# Shaping an antibody against a Pseudomonas BPSL0761 family protein

The starting design is an antibody Fv that sits against helices and an adjoining loop of its target, a BPSL0761 family protein from the Pseudomonas syringae group.

Target sequence: MRPPAEWRASTMTTAYERTRSVIETGGFLARISRDKTLPDRVREQARQLLRHYPTAEAVRLAGRCEAIRQVEV

Starting design: VH: QVQLKQSGPGLVQPSQSLSITCTVSGFSLTDYDIHWVRQSPGKGLEWLGLIWAFVFPDYSPAFISRLSISEDNSKSQVFFKMNSLQADDTAIYFCARDTNNIEDSYLDYWGQGTSVTVSS VL: DIVMTQSQKFMSTTVGDRVSITCKASQNIGSDVAWYQQKPGQSPKLLIYSASSRYTGVPDRFTGSGSGTDFTLTISNMQSEDLADYFCQQDYSYPQATFGGGTKLEIK

Predicted complex (target, then binder):
């Protein structure tokens, strides 16, 4: 595995961009879990990650909170 | 009661764009995927793409370069736009609801269709 | 991509007959097939899902069968209102919804 520095989100990432990324990741996991052309192990992993994945509404709320904190700091 | 209502029929000249609005009622777009399918005499039913319950579109590879699907959940509307139409794009265009079952994906409610004619 | 093939484009039948419409998938898709009926001037209607499960409100004379690559929609005791096009659809490779070419029933 690579060091955490390569995983670091850009310091230029806006709250909006992060919010969209999290929502789109949920959609991607849902696609993986439903695409039966993929191996069962991959599909099951996607289902497991989705079990506790936040709703789009919850992600959007967190994004608004992030945007407020970015302006205040 | 579940309904999908589409904008009316269209006459489109070659190279122009097609825009269709699908207005849904009886369910929330945050809970169901909306597919777009067209029907022509020569090609039958063709899947074009969908927009996810998370407002995330996906497109058939054949149409990805000229197709855009978006939505406005506050208005319960899905928007379909296809560019650079040619004569063989003449078809009836449908929006349809995915049941969103984990193990099954089938289209239980369909819009009435929008008849689109592209002059040759 | 998964291809769904309905080899019979037209089928002629009479009221009271038993009609079987076939659909072949290009690969094993288990039971991941839906069948749709489309009457002239109307939108498609879901008849069968998961190869053999009847959708709500669909008459008992419609029966789906098959698994793997070969699927059949059977209409027993054909009625005049069953004049329609019939399409199979795979739901195996989400999100793509690939349809067969259709089979048109003609009553003559």
């Amino acid at each position: 595995m690579r060091p955490p520095a390569e995983w670091r989100a850009s310091t230029m990432t806006t709250a909006y961009e992060r919010t969209r990324s999290v929502i789109e990741t949920g959609g991607f996991l849902a696609r993986i879990s439903r695409d039966k052309t993929l191996p069962d192990r991959v599909r099951e992993q996607a289902r497991q990650l989705l079990r506790h994945y936040p709703t789009a509404e919850a992600v959007r709320l967190a994004g608004r909170c992030e945007a407020i904190r970015q302006v205040e700091v | 009661q579940v309904q999908l209502k589409q904008s009316g029929p269209g006459l489109v000249q070659p190279s122009q764009s097609l825009s269709i609005t699908c207005t849904v009622s009886g369910f929330s777009l945050t809970d169901y995927d909306i597919h777009w399918v067209r029907q022509s005499p020569g090609k039958g039913l063709e899947w074009l793409g969908l927009i996810w319950a998370f407002v995330f579109p996906d497109y058939s590879p054949a149409f990805i370069s000229r197709l855009s699907i978006s939505e406005d959940n506050s208005k319960s509307q899905v928007f379909f736009k296809m560019n650079s139409l040619q004569a063989d794009d003449t078809a009836i265009y449908f929006c349809a609801r995915d049941t969103n079952n984990i193990e099954d994906s089938y289209l239980d409610y369909w819009g009435q269709g929008t008849s689109v004619t592209v002059s040759s | 991509d998964i291809v769904m093939t309905q080899s019979q484009k037209f089928m002629s039948t009479t009221v009271g007959d038993r009609v079987s419409i076939t659909c072949k998938a290009s690969q094993n898709i288990g039971s991941d097939v839906a069948w749709y009926q489309q009457k002239p001037g109307q939108s498609p209607k879901l008849l069968i899902y998961s190869a053999s499960s009847r959708y709500t409100g669909v008459p008992d004379r419609f029966t789906g069968s098959g698994s793997g690559t070969d699927f059949t929609l059977t209409i027993s005791n054909m009625q005049s209102e069953d004049l329609a096009d019939y399409f199979c659809q795979q739901d195996y490779s989400y999100p793509q919804a690939t349809f067969g070419g259709g089979t048109k029933l003609e009553i003559k």

All structures and binding outcomes here are computed predictions, and none comes from an assay. Residues are numbered sequentially along each chain, without an antibody numbering scheme.

Heavy-chain Asp33 and Asp98 form salt bridges with target Arg34, and heavy-chain Asp58 pairs with target Arg31. Aromatic residues of CDR-H2 lie along the helix bearing those arginines, while the light chain meets the target loop at Lys36 and Thr37. Each mutant is made from, and compared with, the best design so far, called the baseline.

## 1. Heavy-chain E103Q + light-chain Y92W

What happens when Glu103, salt-bridged to target Arg43, loses its charge, and Tyr92, against target Lys36 and Thr37, grows larger?

Predicted affinity decreases, and the baseline stays. The mutant cannot be placed reliably on the target, so no contacts are available to explain the loss.

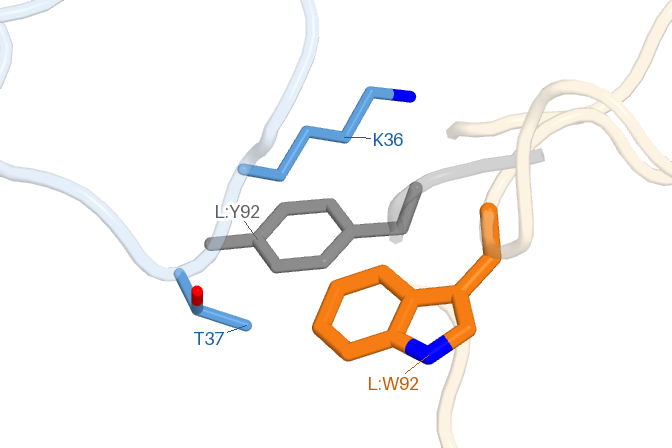
Light-chain Y92W near target Lys36 and Thr37, with the old side chain gray, the new one orange and target residues blue. In every panel, a dashed line is a polar contact in that particular model; some don't hold up in repeat predictions, and the text doesn't count them.

## 2. Heavy-chain F56N + N100W

Phe56 rests against target Glu24, and Asn100 grazes target Arg34. What comes of removing an aromatic side chain from CDR-H2 and adding one to CDR-H3?

Computed binding goes down, so neither edit is kept. The modelled pose is too uncertain to suggest a cause.

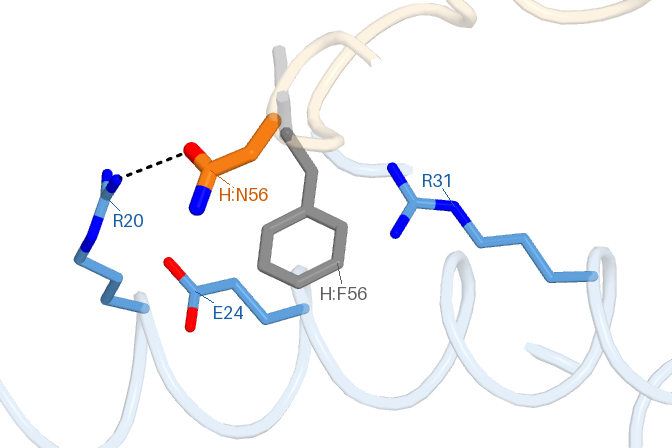
Heavy-chain F56N with target Arg20, Glu24 and Arg31.

## 3. Heavy-chain D58Q + D98A

What is the effect of neutralizing Asp58 and Asp98, the partners of target Arg31 and Arg34?

Predicted affinity falls, and the starting design remains the baseline. Lost charge pairing is a plausible cause, but there is no dependable pose to check.

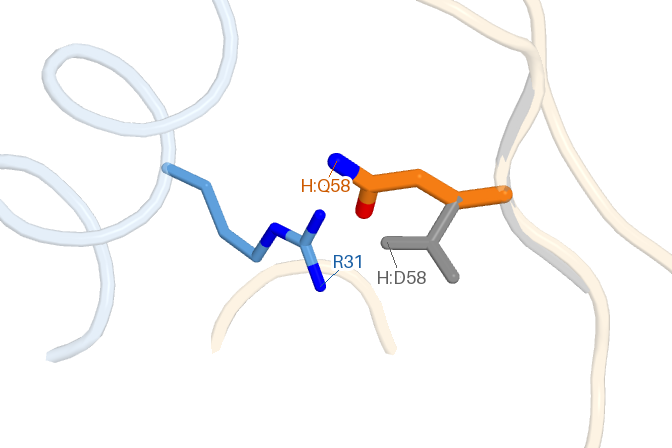
Heavy-chain D58Q beside target Arg31, with the mutant laid onto the earlier design's pose.

## 4. Heavy-chain E103D + S105Y

Glu103 pairs with target Arg43, while Ser105 just reaches target Arg34. What if the acid shortens and the serine becomes tyrosine?

Computed binding is about the same, and the baseline stands. Asp103 keeps a backbone hydrogen bond to target Lys36 but loses the salt bridge, suggesting that this particular bridge is dispensable. Tyr105 makes as little contact as serine.

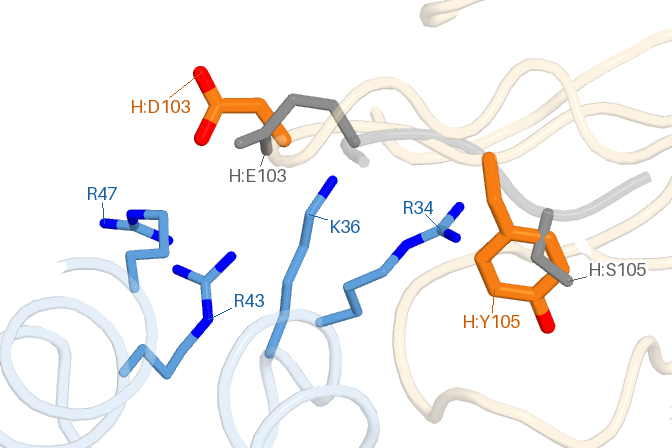
Heavy-chain E103D + S105Y among target Arg34, Lys36, Arg43 and Arg47.

## 5. Heavy-chain F54K + I102P

How does the design respond to replacing Phe54, which touches target Ile23, and Ile102, which leans on target Arg47?

Predicted affinity increases, making this mutant the baseline. The pose shifts. Lys54 hydrogen-bonds to the backbone of target Leu50 and Tyr53, and its own backbone bonds to that of target Ala56. Heavy-chain Phe56 now covers target Ile23 and Gly26, while Pro102 hardly reaches Arg47. The new CDR-H2 anchoring may outweigh hydrogen bonds lost elsewhere, though neither edit is tested alone.

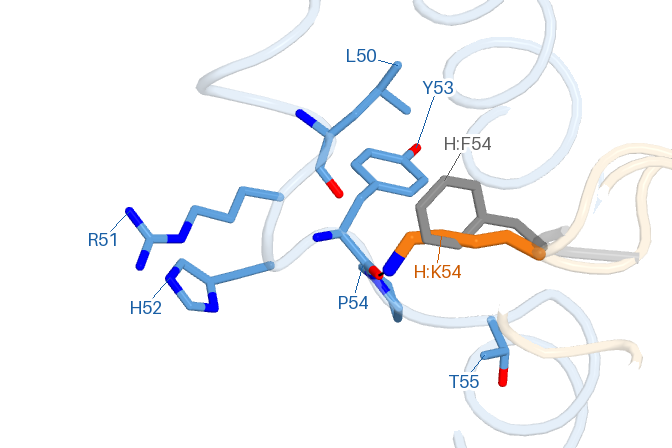
Heavy-chain F54K beside target Leu50 through Thr55, with the old binder laid onto the new pose.

## 6. Heavy-chain W52Y + light-chain Y94G

Trp52 lies against target Ala30, Arg31 and Arg34, and Tyr94 also meets Arg31. What follows when both shrink?

Computed binding goes up, and both edits carry forward. Tyr52 keeps the Ala30 contact, while Gly94 only brushes the target. Reduced contact does not itself explain a gain, but less bulk may ease crowding around the arginines.

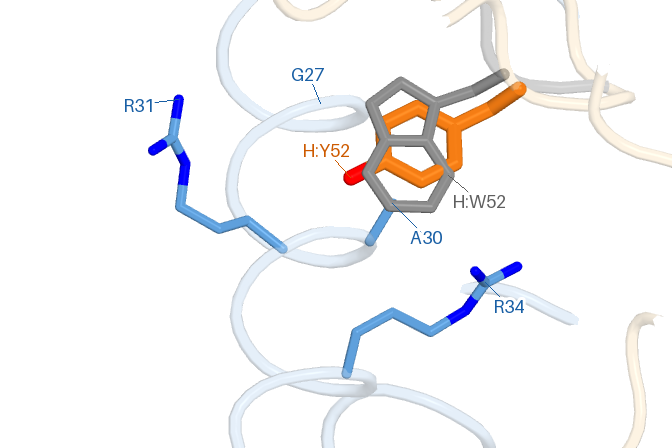
Heavy-chain W52Y with target Gly27, Ala30, Arg31 and Arg34.

## 7. Heavy-chain F56K + light-chain Y92D

Phe56 now nestles among target Ile23, Gly26, Gly27, Tyr53, Thr55 and Ala56, and Tyr92 covers target Lys36 and Thr37. How do charged replacements fare?

Predicted affinity decreases sharply, and both are discarded. Lys56 gains a salt bridge to target Glu24, but gives up most of the ring's contacts and approaches the positive target Arg31. Asp92 retains only a backbone bond to Lys36. Lost packing and repulsion probably outweigh the new charge pair.

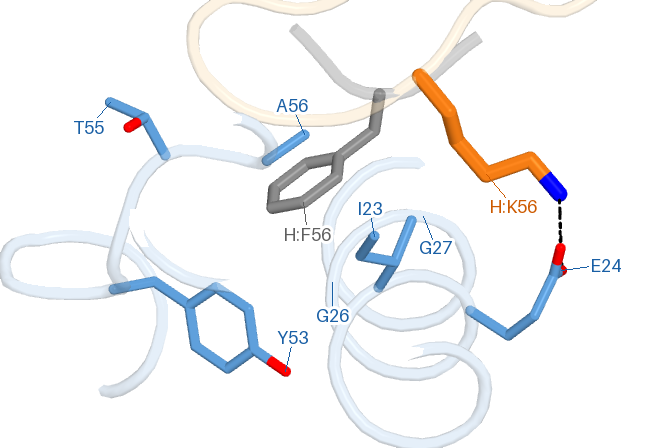
Heavy-chain F56K amid target Ile23, Glu24, Gly27 and Tyr53.

## 8. Light-chain G94S + P95S

What do serines do in place of Gly94, which skims target Arg31, Arg34 and Asp35, and Pro95, which rests on Arg31?

Computed binding drops steeply, leaving the baseline in place. Ser94 presses against those residues and Ser95 still meets Arg31, while heavy-chain Lys54 loses its packing with target Tyr53. The local contacts do not explain so large a loss. Glycine and proline may set a loop shape that serines cannot hold.

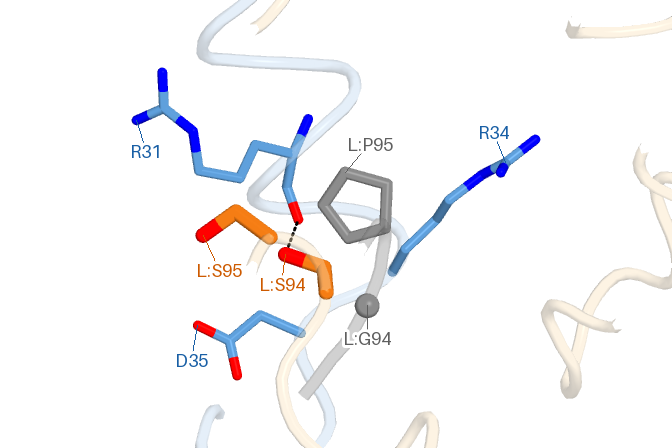
Light-chain G94S + P95S facing target Arg31, Arg34 and Asp35.

## 9. Heavy-chain E103V + light-chain G94S

What if serine again replaces the lightly touching Gly94, this time with valine for Glu103, the partner of target Arg43?

The result is a decrease in predicted affinity, and neither edit stays. Val103 loses the salt bridge, Ser94 contacts target Arg34, and heavy-chain Lys54 loses its bond to target Leu50. A new bridge from heavy-chain Asp104 to target Lys36 does not compensate. Since mutant 4 tolerates losing the Arg43 bridge, the serine or the missing negative charge is the likelier cause.

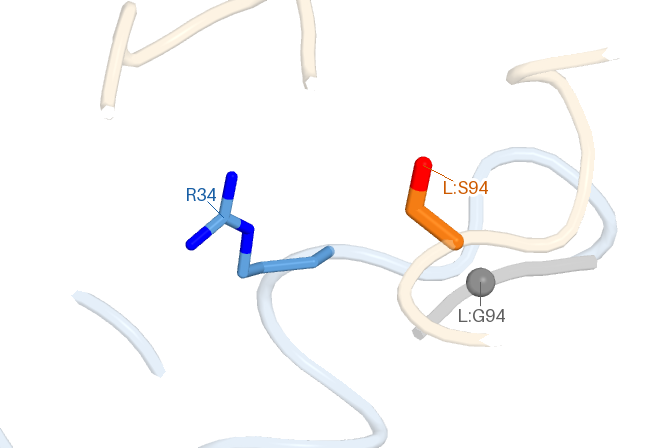
Light-chain G94S next to target Arg34.

## 10. Heavy-chain D98N + light-chain D32S

Asp98 forms a salt bridge with target Arg34, as Asp32 does with target Lys36. What happens when both become neutral and polar?

Predicted affinity rises, and this becomes the baseline. Asn98 hydrogen-bonds to Arg34, while Ser32 scarcely meets Lys36. Heavy-chain Tyr52 gains a bond to the backbone of target Arg31, the heavy-chain Pro102 backbone bonds to Arg34, and heavy-chain Glu103 settles against target Arg47. Other acids still pair with Arg34 and Lys36, which may make these charges expendable.

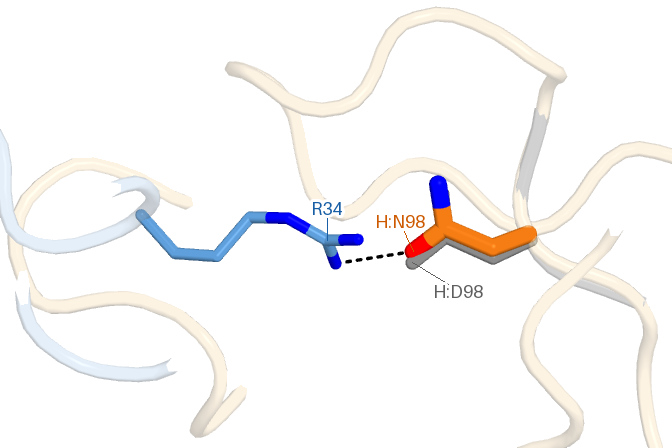
Heavy-chain D98N beside target Arg34.

## 11. Heavy-chain F56K + light-chain P95Q

Phe56 fills the patch between target Ile23 and Tyr53, and Pro95 touches target Arg31 and Arg34. How do lysine and glutamine compare?

Computed binding goes down by a wide margin, so the baseline holds. Lys56 again pairs with target Glu24 while sitting near the like-charged Arg31, and Gln95 contacts only Arg31. The resemblance to mutant 7 suggests that a salt bridge poorly replaces this ring.

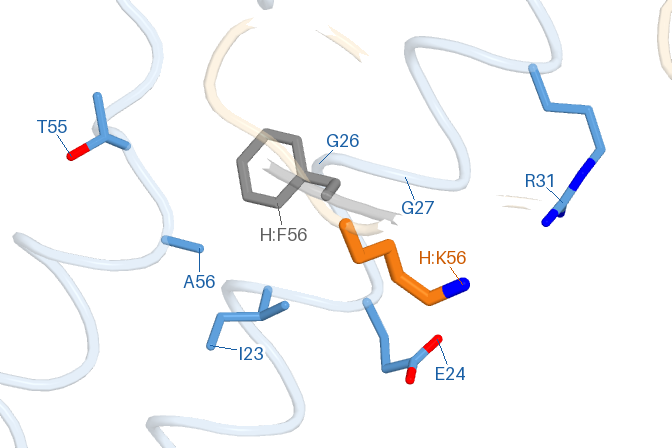
Heavy-chain F56K with target Ile23, Glu24, Gly27 and Arg31.

## 12. Heavy-chain D104Y + light-chain S32Q

Target Lys36 has a salt bridge with Asp104 and faint contact with Ser32. What comes of surrounding it with larger, neutral side chains?

Predicted affinity decreases, and the edits are dropped. Tyr104 and Gln32 both lie against the lysine, but that packing apparently cannot make up for the lost charge pair.

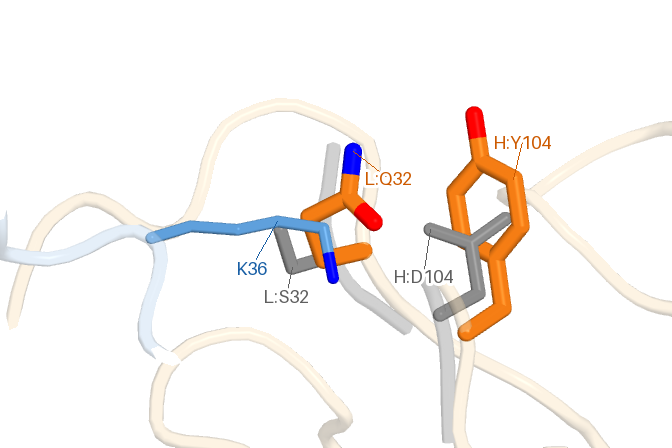
Heavy-chain D104Y + light-chain S32Q around target Lys36.

## 13. Heavy-chain D104E + light-chain G94T

Asp104 pairs with target Lys36, and Gly94 now shares a backbone hydrogen bond with target Arg34. What if both residues grow?

Computed binding declines, and the baseline is retained. Glu104 loses the salt bridge despite keeping its charge, Thr94 loses the backbone bond, and heavy-chain Asn98 no longer bonds to Arg34. Exact fit seems to matter here as well as charge.

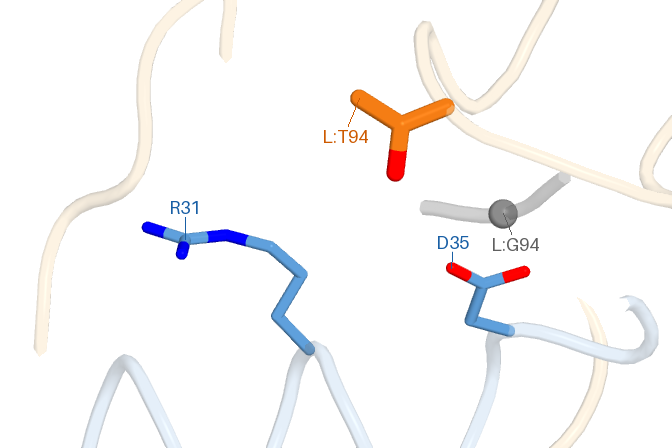
Light-chain G94T near target Arg31 and Asp35, with the old binder laid onto the new pose.

## 14. Heavy-chain Y52V + S105Q

Tyr52 touches target Ala30 and bonds to the backbone of target Arg31, while Ser105 grazes target Arg34. What do valine and glutamine change?

There is a large decrease in predicted affinity, and neither is kept. Both new side chains contact Arg34, but valine has no hydroxyl for the Arg31 bond. Hydrogen bonds from heavy-chain Lys54 and Asn98 also disappear, suggesting a disturbance that spreads across the interface.

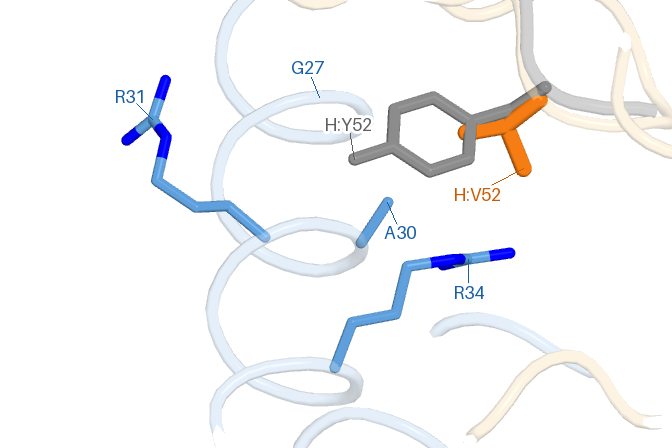
Heavy-chain Y52V facing target Gly27, Ala30, Arg31 and Arg34.

## 15. Heavy-chain K54A + F56L

Lys54 and Phe56 both contact target Tyr53, Thr55 and Ala56, with the ring also reaching the helix around target Ile23. How do smaller aliphatic residues fare?

Computed binding falls sharply, so the baseline stays. Leu56 keeps the helix contacts but loses the rest, and Ala54 only brushes Ala56. Together, lysine and phenylalanine appear to secure this second stretch of the target.

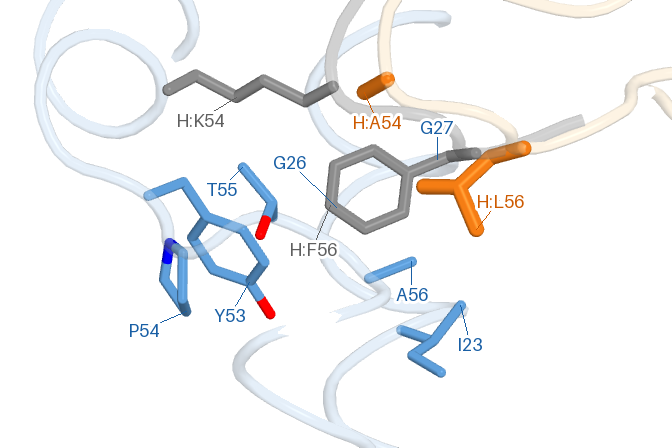
Heavy-chain K54A + F56L with target Ile23, Gly26, Gly27 and Tyr53 through Ala56.

## 16. Heavy-chain F56T + D104Y

What results from replacing Phe56, which spans target Ile23 and Tyr53, along with Asp104, the partner of target Lys36?

Predicted affinity goes down, and the mutant is set aside. Thr56 bonds to the Ile23 backbone and touches target Gly27, but covers much less of the patch. Tyr104 hardly meets the target. Lost packing and the lost salt bridge could both contribute.

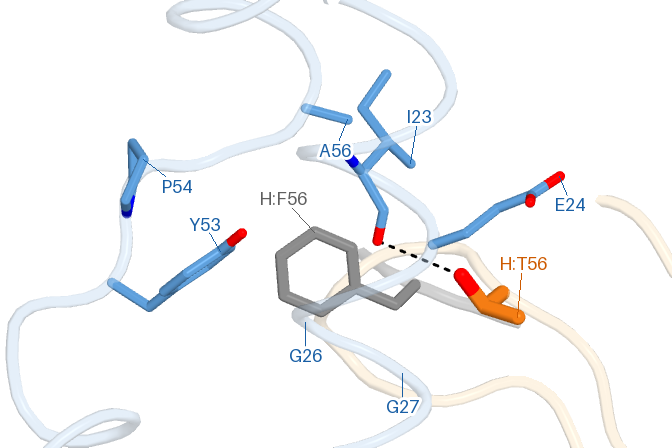
Heavy-chain F56T among target Ile23, Gly27, Tyr53 and Ala56.

## 17. Heavy-chain E103D + light-chain S32N

Glu103 now pairs with target Arg47, and Ser32 sits at the edge of target Lys36. What if the first shortens and the second lengthens?

Computed binding is essentially unchanged, and the baseline remains. Asp103 preserves the salt bridge, and Asn32 adds a hydrogen bond to Lys36. Either acid seems to serve at position 103, and the added bond may merely replace one with water.

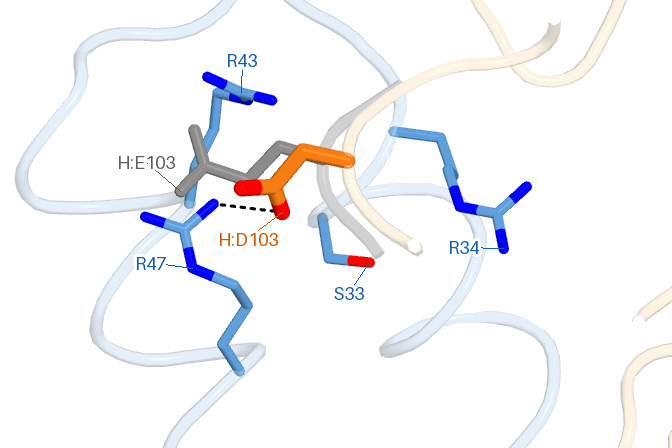
Heavy-chain E103D with target Ser33, Arg34, Arg43 and Arg47.

## 18. Heavy-chain Y52V + light-chain G94P

Tyr52 and Gly94 hydrogen-bond to the target backbone at Arg31 and Arg34, respectively. What happens with valine and proline there?

Predicted affinity decreases, and neither edit carries forward. Val52 only just reaches target Ala30, and Pro94 rests against target Arg31 and Asp35. Both hydrogen bonds are gone, which probably costs more than the new packing returns.

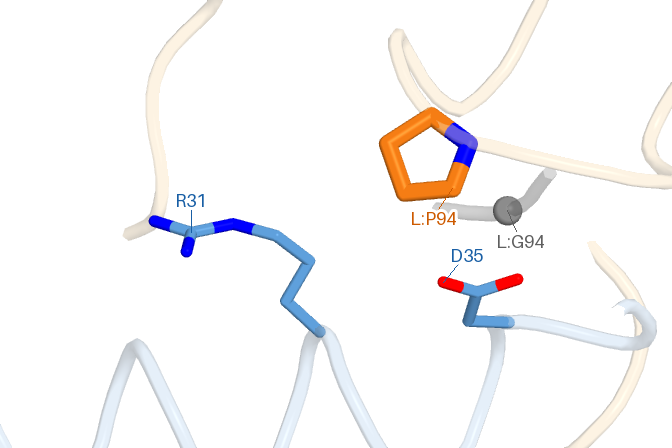
Light-chain G94P beside target Arg31 and Asp35, with the old binder laid onto the new pose.

## Which design comes out best?

Mutant 10 does, with predicted affinity far above that of the start, although its modelled interface is only moderately certain. It carries heavy-chain W52Y + F54K + D98N + I102P and light-chain D32S + Y94G.

Final design: VH: QVQLKQSGPGLVQPSQSLSITCTVSGFSLTDYDIHWVRQSPGKGLEWLGLIYAKVFPDYSPAFISRLSISEDNSKSQVFFKMNSLQADDTAIYFCARNTNNPEDSYLDYWGQGTSVTVSS VL: DIVMTQSQKFMSTTVGDRVSITCKASQNIGSSVAWYQQKPGQSPKLLIYSASSRYTGVPDRFTGSGSGTDFTLTISNMQSEDLADYFCQQDYSGPQATFGGGTKLEIK

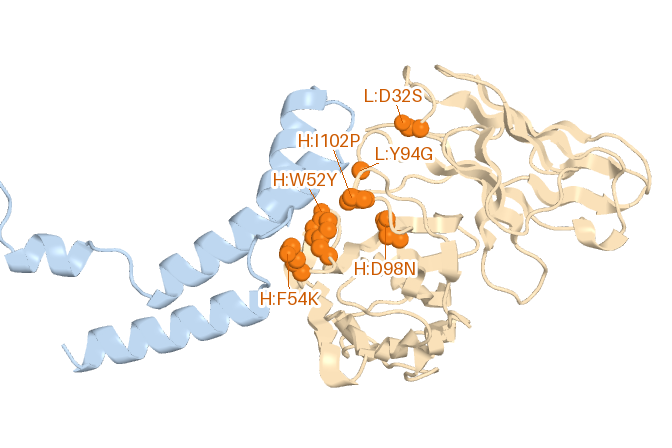
The whole final complex, with the target pale blue, the binder pale orange and side chains that differ from the start as orange spheres.

## What does this target want from a binder?

Because the edits come in pairs, preferences at single positions are inferences. In the heavy-chain CDR-H2, the predictions favor Phe56 spanning the patch between target Ile23 and Tyr53, where the target's Gly26 and Gly27 leave room for a ring. Beside it, they favor a long hydrogen-bond donor, Lys54, and a hydroxyl-bearing ring, Tyr52, both reaching the target backbone.

For the target's basic residues, the predictions favor well-placed acids: heavy-chain Asp33 for Arg34, heavy-chain Asp58 for Arg31, either acid at heavy-chain 103 for Arg47, and heavy-chain Asp104 with light-chain Asp91 for Lys36. Neutral polar residues suffice at heavy-chain 98 and light-chain 32. Light-chain Tyr92, Gly94 and Pro95 supply close packing and backbone bonds between target Arg31 and Thr37.

The predictions argue against smaller or charged residues at heavy-chain 56, valine at heavy-chain 52, larger residues at heavy-chain 104, and a side chain at light-chain 94. New contacts bring no computed gain here when they come at the expense of these anchors.